Q: What is the starting design, and how does it sit on its target?

A: It is a nanobody against Recombinase A from an Acidimicrobiia bacterium. All structures and binding effects here come from computation, not from experiment.

Target: MTASILKAAPDGPAPADVAALPVHPGRVIGLEGPTGSGLTRIGLSMLSAASASRQVVVDVRGWLCPLAAWEVGIDPDHLTVVRCDDAHQWSRVLAVLLDGVKAIYAEVPRGVGEGLLRRLGAKARARNATVILNPLAGRVPSGMAFLRVRAVRVEWAGAQEGHGSLGGRTLVVELSGKGAAGRYQVVEVEDDGARPVRVVSRLVTPQIGRSVG

Starting nanobody: QVQLVESGGSLVQPGGSLRLSCAASGRSISDFDVGWFRQAPGKEREFVAAIQSNGDSANYADSAKGRFTLSRDNTKNTVYLQMNSLKPDDTAVYYCAAAGLEQYGNIQVYKPYWGQGTQVTVSS

In silico complex, binder last:
Amino acid sequence: MTASILKAAPDGPAPADVAALPVHPGRVIGLEGPTGSGLTRIGLSMLSAASASRQVVVDVRGWLCPLAAWEVGIDPDHLTVVRCDDAHQWSRVLAVLLDGVKAIYAEVPRGVGEGLLRRLGAKARARNATVILNPLAGRVPSGMAFLRVRAVRVEWAGAQEGHGSLGGRTLVVELSGKGAAGRYQVVEVEDDGARPVRVVSRLVTPQIGRSVG
Amino acid sequence: QVQLVESGGSLVQPGGSLRLSCAASGRSISDFDVGWFRQAPGKEREFVAAIQSNGDSANYADSAKGRFTLSRDNTKNTVYLQMNSLKPDDTAVYYCAAAGLEQYGNIQVYKPYWGQGTQVTVSS
Repeated sequence: MTASILKAAPDGPAPADVAALPVHPGRVIGLEGPTGSGLTRIGLSMLSAASASRQVVVDVRGWLCPLAAWEVGIDPDHLTVVRCDDAHQWSRVLAVLLDGVKAIYAEVPRGVGEGLLRRLGAKARARNATVILNPLAGRVPSGMAFLRVRAVRVEWAGAQEGHGSLGGRTLVVELSGKGAAGRYQVVEVEDDGARPVRVVSRLVTPQIGRSVG
Repeated sequence: QVQLVESGGSLVQPGGSLRLSCAASGRSISDFDVGWFRQAPGKEREFVAAIQSNGDSANYADSAKGRFTLSRDNTKNTVYLQMNSLKPDDTAVYYCAAAGLEQYGNIQVYKPYWGQGTQVTVSS
């Protein structure tokens, strides 16, 4: 299975029943939000859309298994999962990956400085690679992320019924930055655990005085 | 370091059932996340179902939910895919894949291993 079927188009015709979160080549996407807010699922879904042939995951927390990427449609032959939690080793790993890989989802460990991230972002742009960053502390530096995706809340199907099983969830996220057409957007994203997350509603609002940078 | 051999694929009528096996040798199947994938002629390989190495939690593609059941038997070093209510659209070569953690110096990398596939044909 290749990402050409799930090719991310910035604004092209959506598939009949699914809209994807925007993914732009050569750009950094910053994820932010609390633990348990679905950011890993969002990041892997965007990674699946970013490339047809080679996807790399850099796992810092040690919590990610390859099965999560398989579920969003990443073929095992196209997937590499690298576990690395040391900030110096992480930076060297990212630099090497950017020499040959066009699509990377990476958790960012504590201790990685802003200057280093900006240099990696510049390299990503020079290599026309999409880099989706999930920092474990703080957020991607101002001006580095072309698109910001901020998790706001999670709603689970069936949770209020007391059944003890959950069928799926809706993730409420805010999009901002140039990758959101310079506008603040609130989107609802369905995560049913069996395929890439997909946008099920979108509210685009005028700028309301919020800083985007 | 691990070899996977699928078996159990055959010709079956619509509505019928099959059980596919993925037998591992060389290493314990319990060390791996194990998944089933399928590829129909002219189509790209697609995810069917997978089970995590450290539990009995399985996830299924929409096309498989309610009809297929994945299970693991560590004493036989084998993962099974029970397929019920088969449809012509289920016709494909079914592949077993296993992913385990490999050490490379100071980093660890998940590496996939594949079986050679088993043919399932659903036809009257």

Residues are numbered sequentially along each chain, not by an antibody scheme. The binder's Asp33, Phe37, Phe47, Ala50 and Ala99 surround the target's helical Trp70. CDR3 pairs backbone to backbone with a target strand at Val81 and Arg83, while the framework's Arg45 forms salt bridges with the target's Asp75 and Asp77.

Q: In the binder's CDR2, Gln52 rests against the target's Cys65. What does Gln52→Leu do?

A: It is predicted to weaken binding. Leucine trades Cys65 for the target's Leu67, and the binder's Asp33 loses contact with Trp70. Glutamine's longer, polar side chain may fit this spot better.

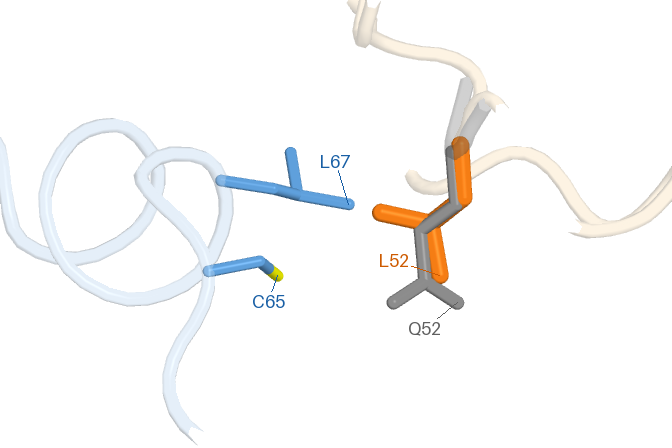
Gln52→Leu beside Cys65 and Leu67, with the old side chain gray, the new one orange and target residues blue. Here and below, any dashes link polar atoms that lie close in one sampled model; the discussion ignores those that don't recur across predictions.

Q: Gln108 in CDR3 makes a backbone hydrogen bond with the target's Arg83. What about Gln108→Arg?

A: Predicted binding is about the same. The backbone bond survives, though two positive charges now sit close and the binder's Tyr110 loses its hydrogen bond to Arg83. The backbone probably matters most here.

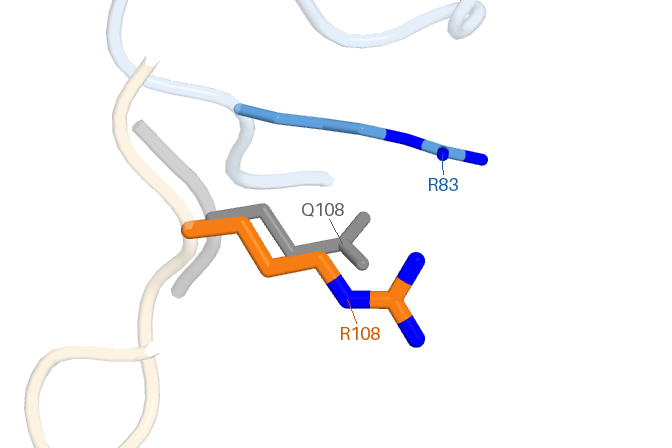
Gln108→Arg next to the target's Arg83.

Q: Asn59 in CDR2 touches and hydrogen-bonds to the target's Glu71. How does Asn59→Pro fare?

A: This variant is expected to be a stronger binder and becomes the parent. Proline gives up the hydrogen bond but contacts both Leu67 and Glu71. The binder's Asp33 gains a hydrogen bond to Leu67's backbone, and Gln52 also reaches Leu67. A rigid, nonpolar ring plausibly seats CDR2 better against the helix.

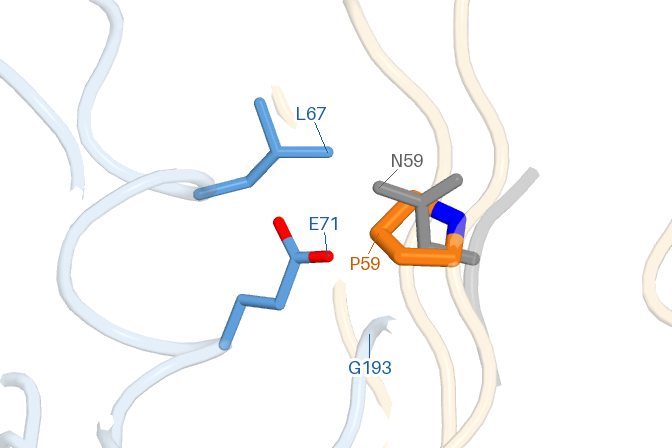
Asn59→Pro with the target's Leu67, Glu71 and Gly193.

Q: Ile107 in CDR3 only grazes the target's Val82, Arg83, Gln89 and Val93. And Ile107→Val?

A: It leaves predicted binding essentially unchanged, so isoleucine stays. Valine settles against Val82, and the binder's Leu101 gains contact with Arg83 while Gln52 leaves Leu67. These small shifts may cancel.

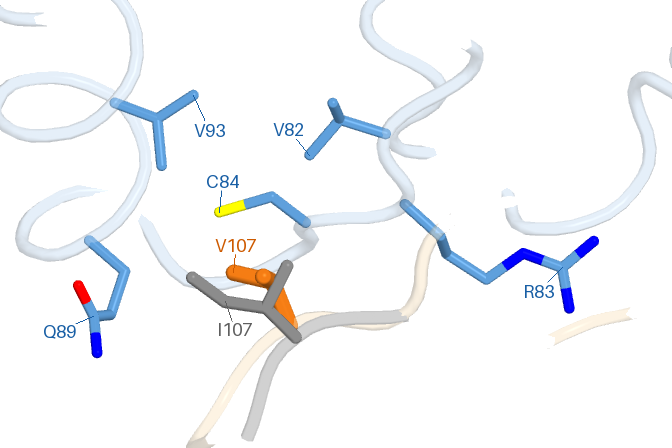
Ile107→Val among the target's Val82, Arg83, Cys84, Gln89 and Val93.

Q: Tyr110 in CDR3 lies against the target's Pro66 and Val81, with a backbone hydrogen bond to Val81. What follows from Tyr110→Ser?

A: The substitution is predicted to strengthen binding and is carried forward. Serine loses Pro66 but keeps both contacts with Val81, and its hydroxyl adds a hydrogen bond to that residue's backbone. The binder's Leu101 also meets Arg83. A small polar group seems to suit the strand's edge better than a bulky ring.

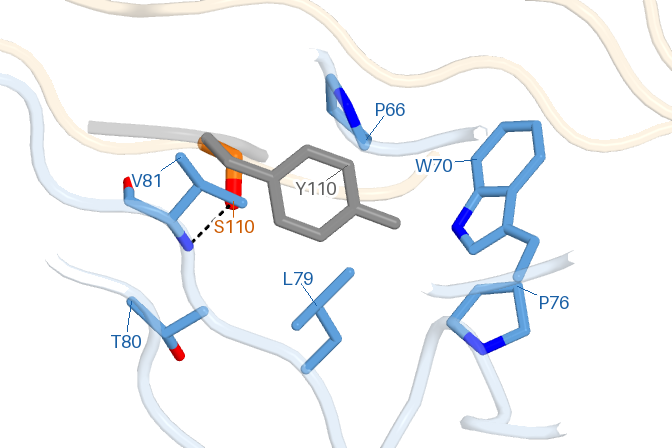
Tyr110→Ser near the target's Pro66, Trp70 and Val81.

Q: Ala98 in CDR3 just brushes the target's Trp70. What happens with Ala98→Ser?

A: A weaker binder is expected. Serine is no more engaged, and the neighboring Ala99 loses its contact with Trp70. The added hydroxyl may disturb the nonpolar fit around that ring.

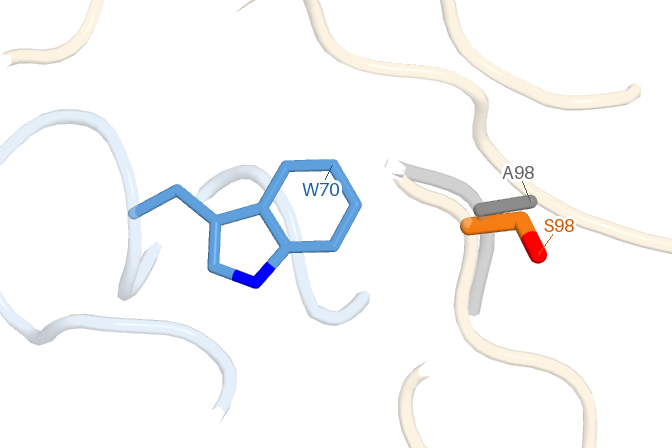
Ala98→Ser beside the target's Trp70.

Q: Ser57 in CDR2 has only slight contact with the target's Leu67. What does Ser57→Ile bring?

A: It is predicted to weaken binding. Isoleucine finds no lasting partner. The binder's Ala58 takes over Leu67 and Glu71 from Pro59, which moves to the target's Gly193. The extra bulk appears to shift CDR2 out of place.

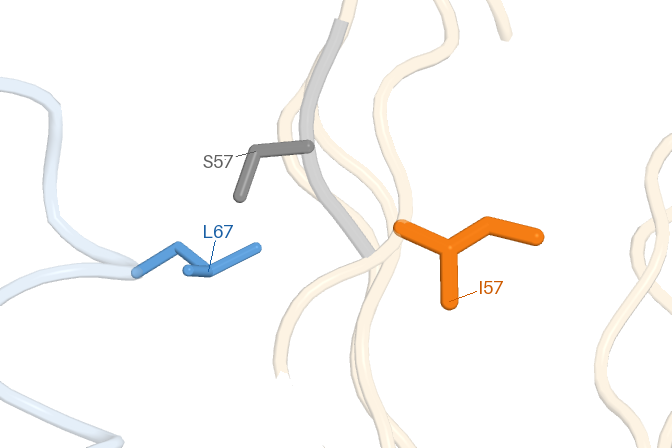
Ser57→Ile near the target's Leu67.

Q: Asn106 in CDR3 leans on the target's Gln89. How about Asn106→Gly?

A: Predicted binding hardly moves, and asparagine is kept. Glycine hydrogen-bonds to Gln89 through its backbone, perhaps making up for the missing side chain.

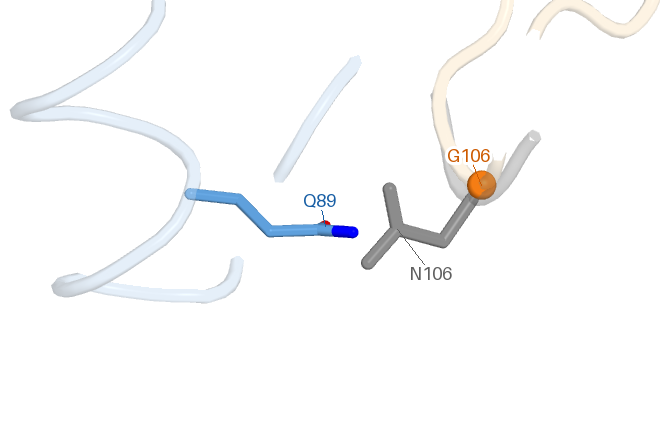
Asn106→Gly beside the target's Gln89.

Q: Leu101 in CDR3 rests on the target's Arg83. What is the effect of Leu101→Ala?

A: This variant is expected to be a weaker binder. Alanine holds no consistent contact, and the binder's Asp33 loses its hydrogen bond to Leu67. A methyl group is probably too short to reach the strand.

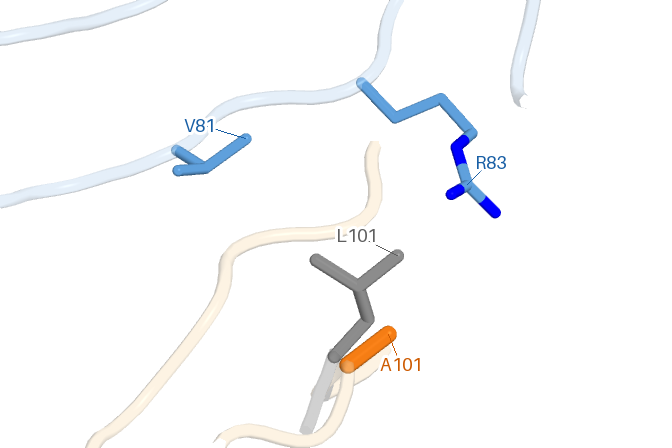
Leu101→Ala with the target's Val81 and Arg83.

Q: Asp33 in CDR1 touches the target's Cys65, Leu67 and Trp70, and hydrogen-bonds to Leu67's backbone. What about Asp33→Asn?

A: Binding is predicted to weaken. Asparagine keeps only the contact with Leu67, without the hydrogen bond. Backbone NH groups near the start of a helix often welcome a carboxylate, which may explain why a neutral amide falls short.

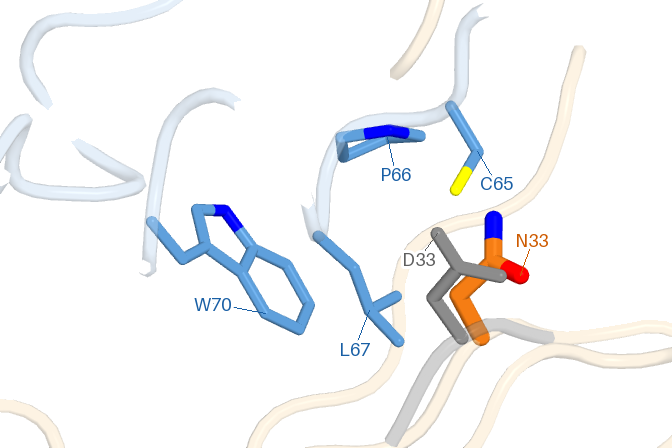
Asp33→Asn with the target's Cys65, Pro66, Leu67 and Trp70.

Q: In the current parent, Ile107 contacts the target's Cys84, Gln89 and Val93. How does Ile107→Trp compare?

A: The two are expected to bind similarly, so the parent stands. Tryptophan retains only Val93. Taken with the valine variant, this suggests room for nonpolar side chains of quite different sizes.

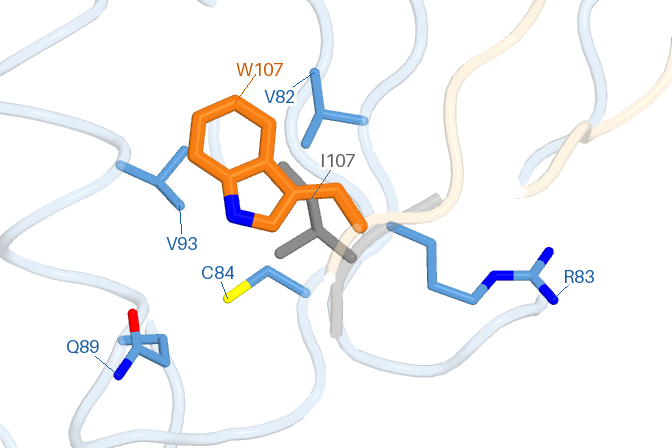
Ile107→Trp among the target's Val82, Arg83, Cys84, Gln89 and Val93.

Q: Ser110 touches the target's Val81 and forms two hydrogen bonds with its backbone. What does Ser110→Trp do?

A: It is predicted to weaken binding. Tryptophan reaches Pro66, as tyrosine does, but lacks serine's side-chain hydrogen bond. The binder's Asp33 loses its bond to Leu67, and Ile107 leaves Cys84 and Val93. A large ring here probably crowds the interface.

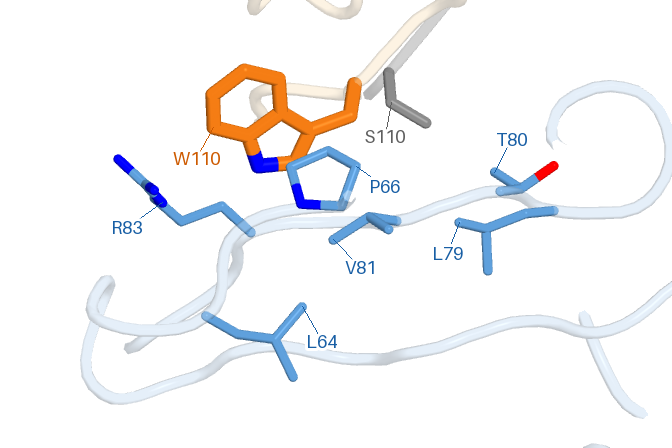
Ser110→Trp near the target's Pro66, Val81 and Arg83.

Q: Back at Ser57, which skims the target's Leu67, what comes of Ser57→Leu?

A: The result is expected to be a weaker binder. Leucine has no stable target contact, the binder's Ala58 moves onto Leu67, and Pro59 again exchanges Leu67 and Glu71 for Gly193. Both bulky replacements thus seem to displace the loop.

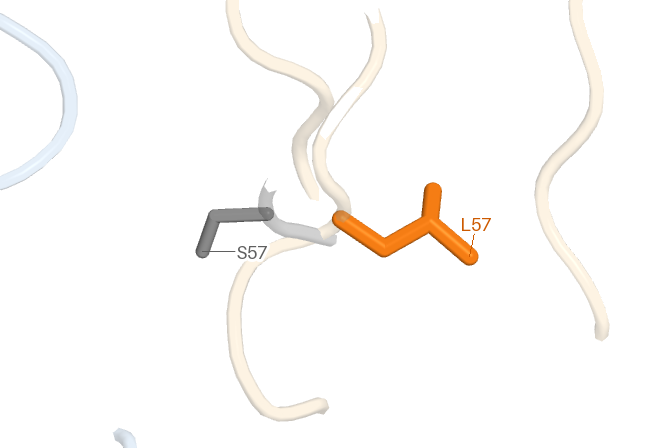
Ser57→Leu, with the old binder laid onto the new pose and no target residue close enough to draw.

Q: Gln52 lies against the target's Cys65. What about Gln52→Val?

A: Valine is predicted to weaken binding. Like leucine, it touches Leu67 instead of Cys65, suggesting that a shorter nonpolar side chain cannot replace glutamine's reach.

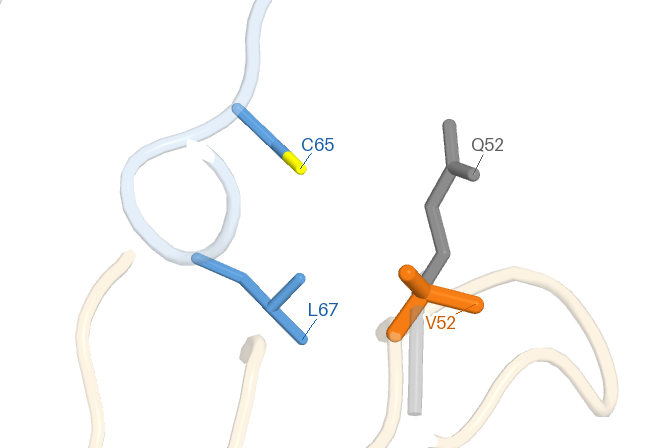
Gln52→Val beside the target's Cys65 and Leu67.

Q: Leu101's partner on the target is Arg83. How does Leu101→Phe fare?

A: It is predicted to strengthen binding, and this variant becomes the parent. Phenylalanine keeps Arg83 and adds Pro66 and Val81, linking helix and strand. Its broad ring likely covers surface that leucine only partly reaches and alanine misses.

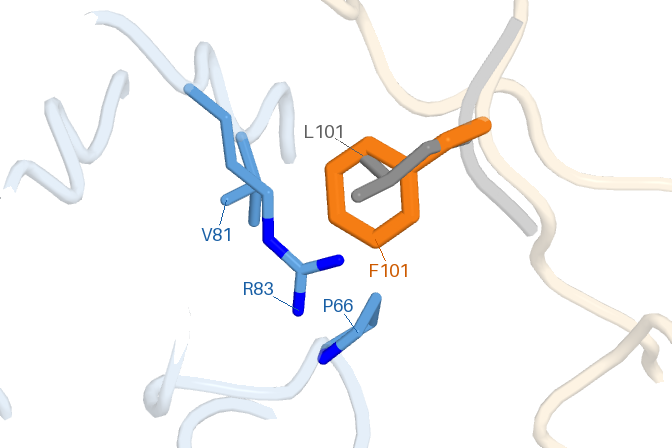
Leu101→Phe with the target's Pro66, Val81 and Arg83.

Q: Gln108 pairs with the backbone of the target's Arg83. What does Gln108→Trp change?

A: Predicted binding stays level, and glutamine remains. Tryptophan keeps the backbone bond and adds no contact, again suggesting that this side chain matters little.

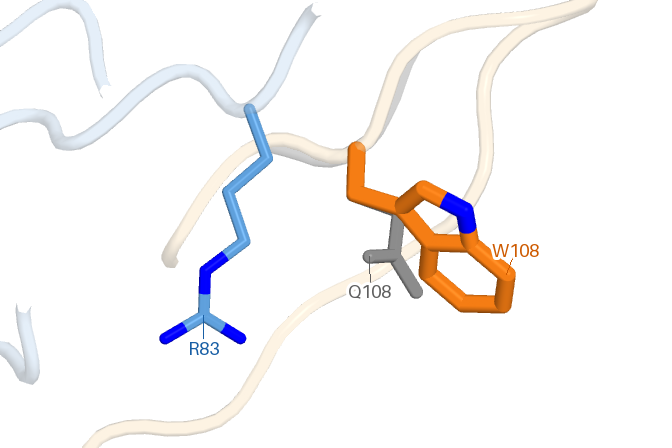
Gln108→Trp next to the target's Arg83.

Q: Which design is best overall?

A: The one carrying Asn59→Pro/Leu101→Phe/Tyr110→Ser. It is expected to be a far stronger binder than the start, and its interface is predicted with confidence.

Final nanobody: QVQLVESGGSLVQPGGSLRLSCAASGRSISDFDVGWFRQAPGKEREFVAAIQSNGDSAPYADSAKGRFTLSRDNTKNTVYLQMNSLKPDDTAVYYCAAAGFEQYGNIQVSKPYWGQGTQVTVSS

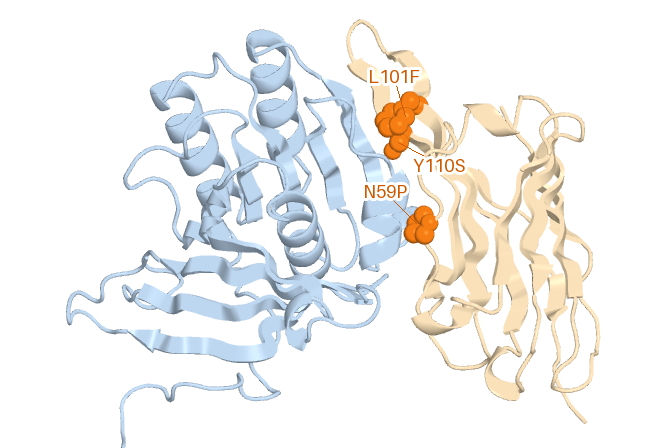
The final complex, target pale blue and binder pale orange, with side chains that differ from the start as orange spheres.

Q: What does this target want from a binder?

A: Along the target helix bearing Leu67, Trp70 and Glu71, the predictions favor a carboxylate at binder position 33, glutamine at 52 and proline at 59. Along the Val81 to Arg83 strand, they favor backbone pairing at 108 and 110, a small hydroxyl side chain at 110 and an aromatic ring at 101. Positions 106, 107 and 108 tolerate the replacements tried, without gain.

The binder's Phe37, Phe47, Ala50 and Ala99 enclose Trp70, while Arg45 and Trp114 hold the target's acidic patch at Asp75 and Asp77. None of these is varied, so their importance is inferred from contacts alone.

The predictions argue against removing the charge at 33, branched nonpolar residues at 52 or 57, serine at 98, a small side chain at 101 and large rings at 110.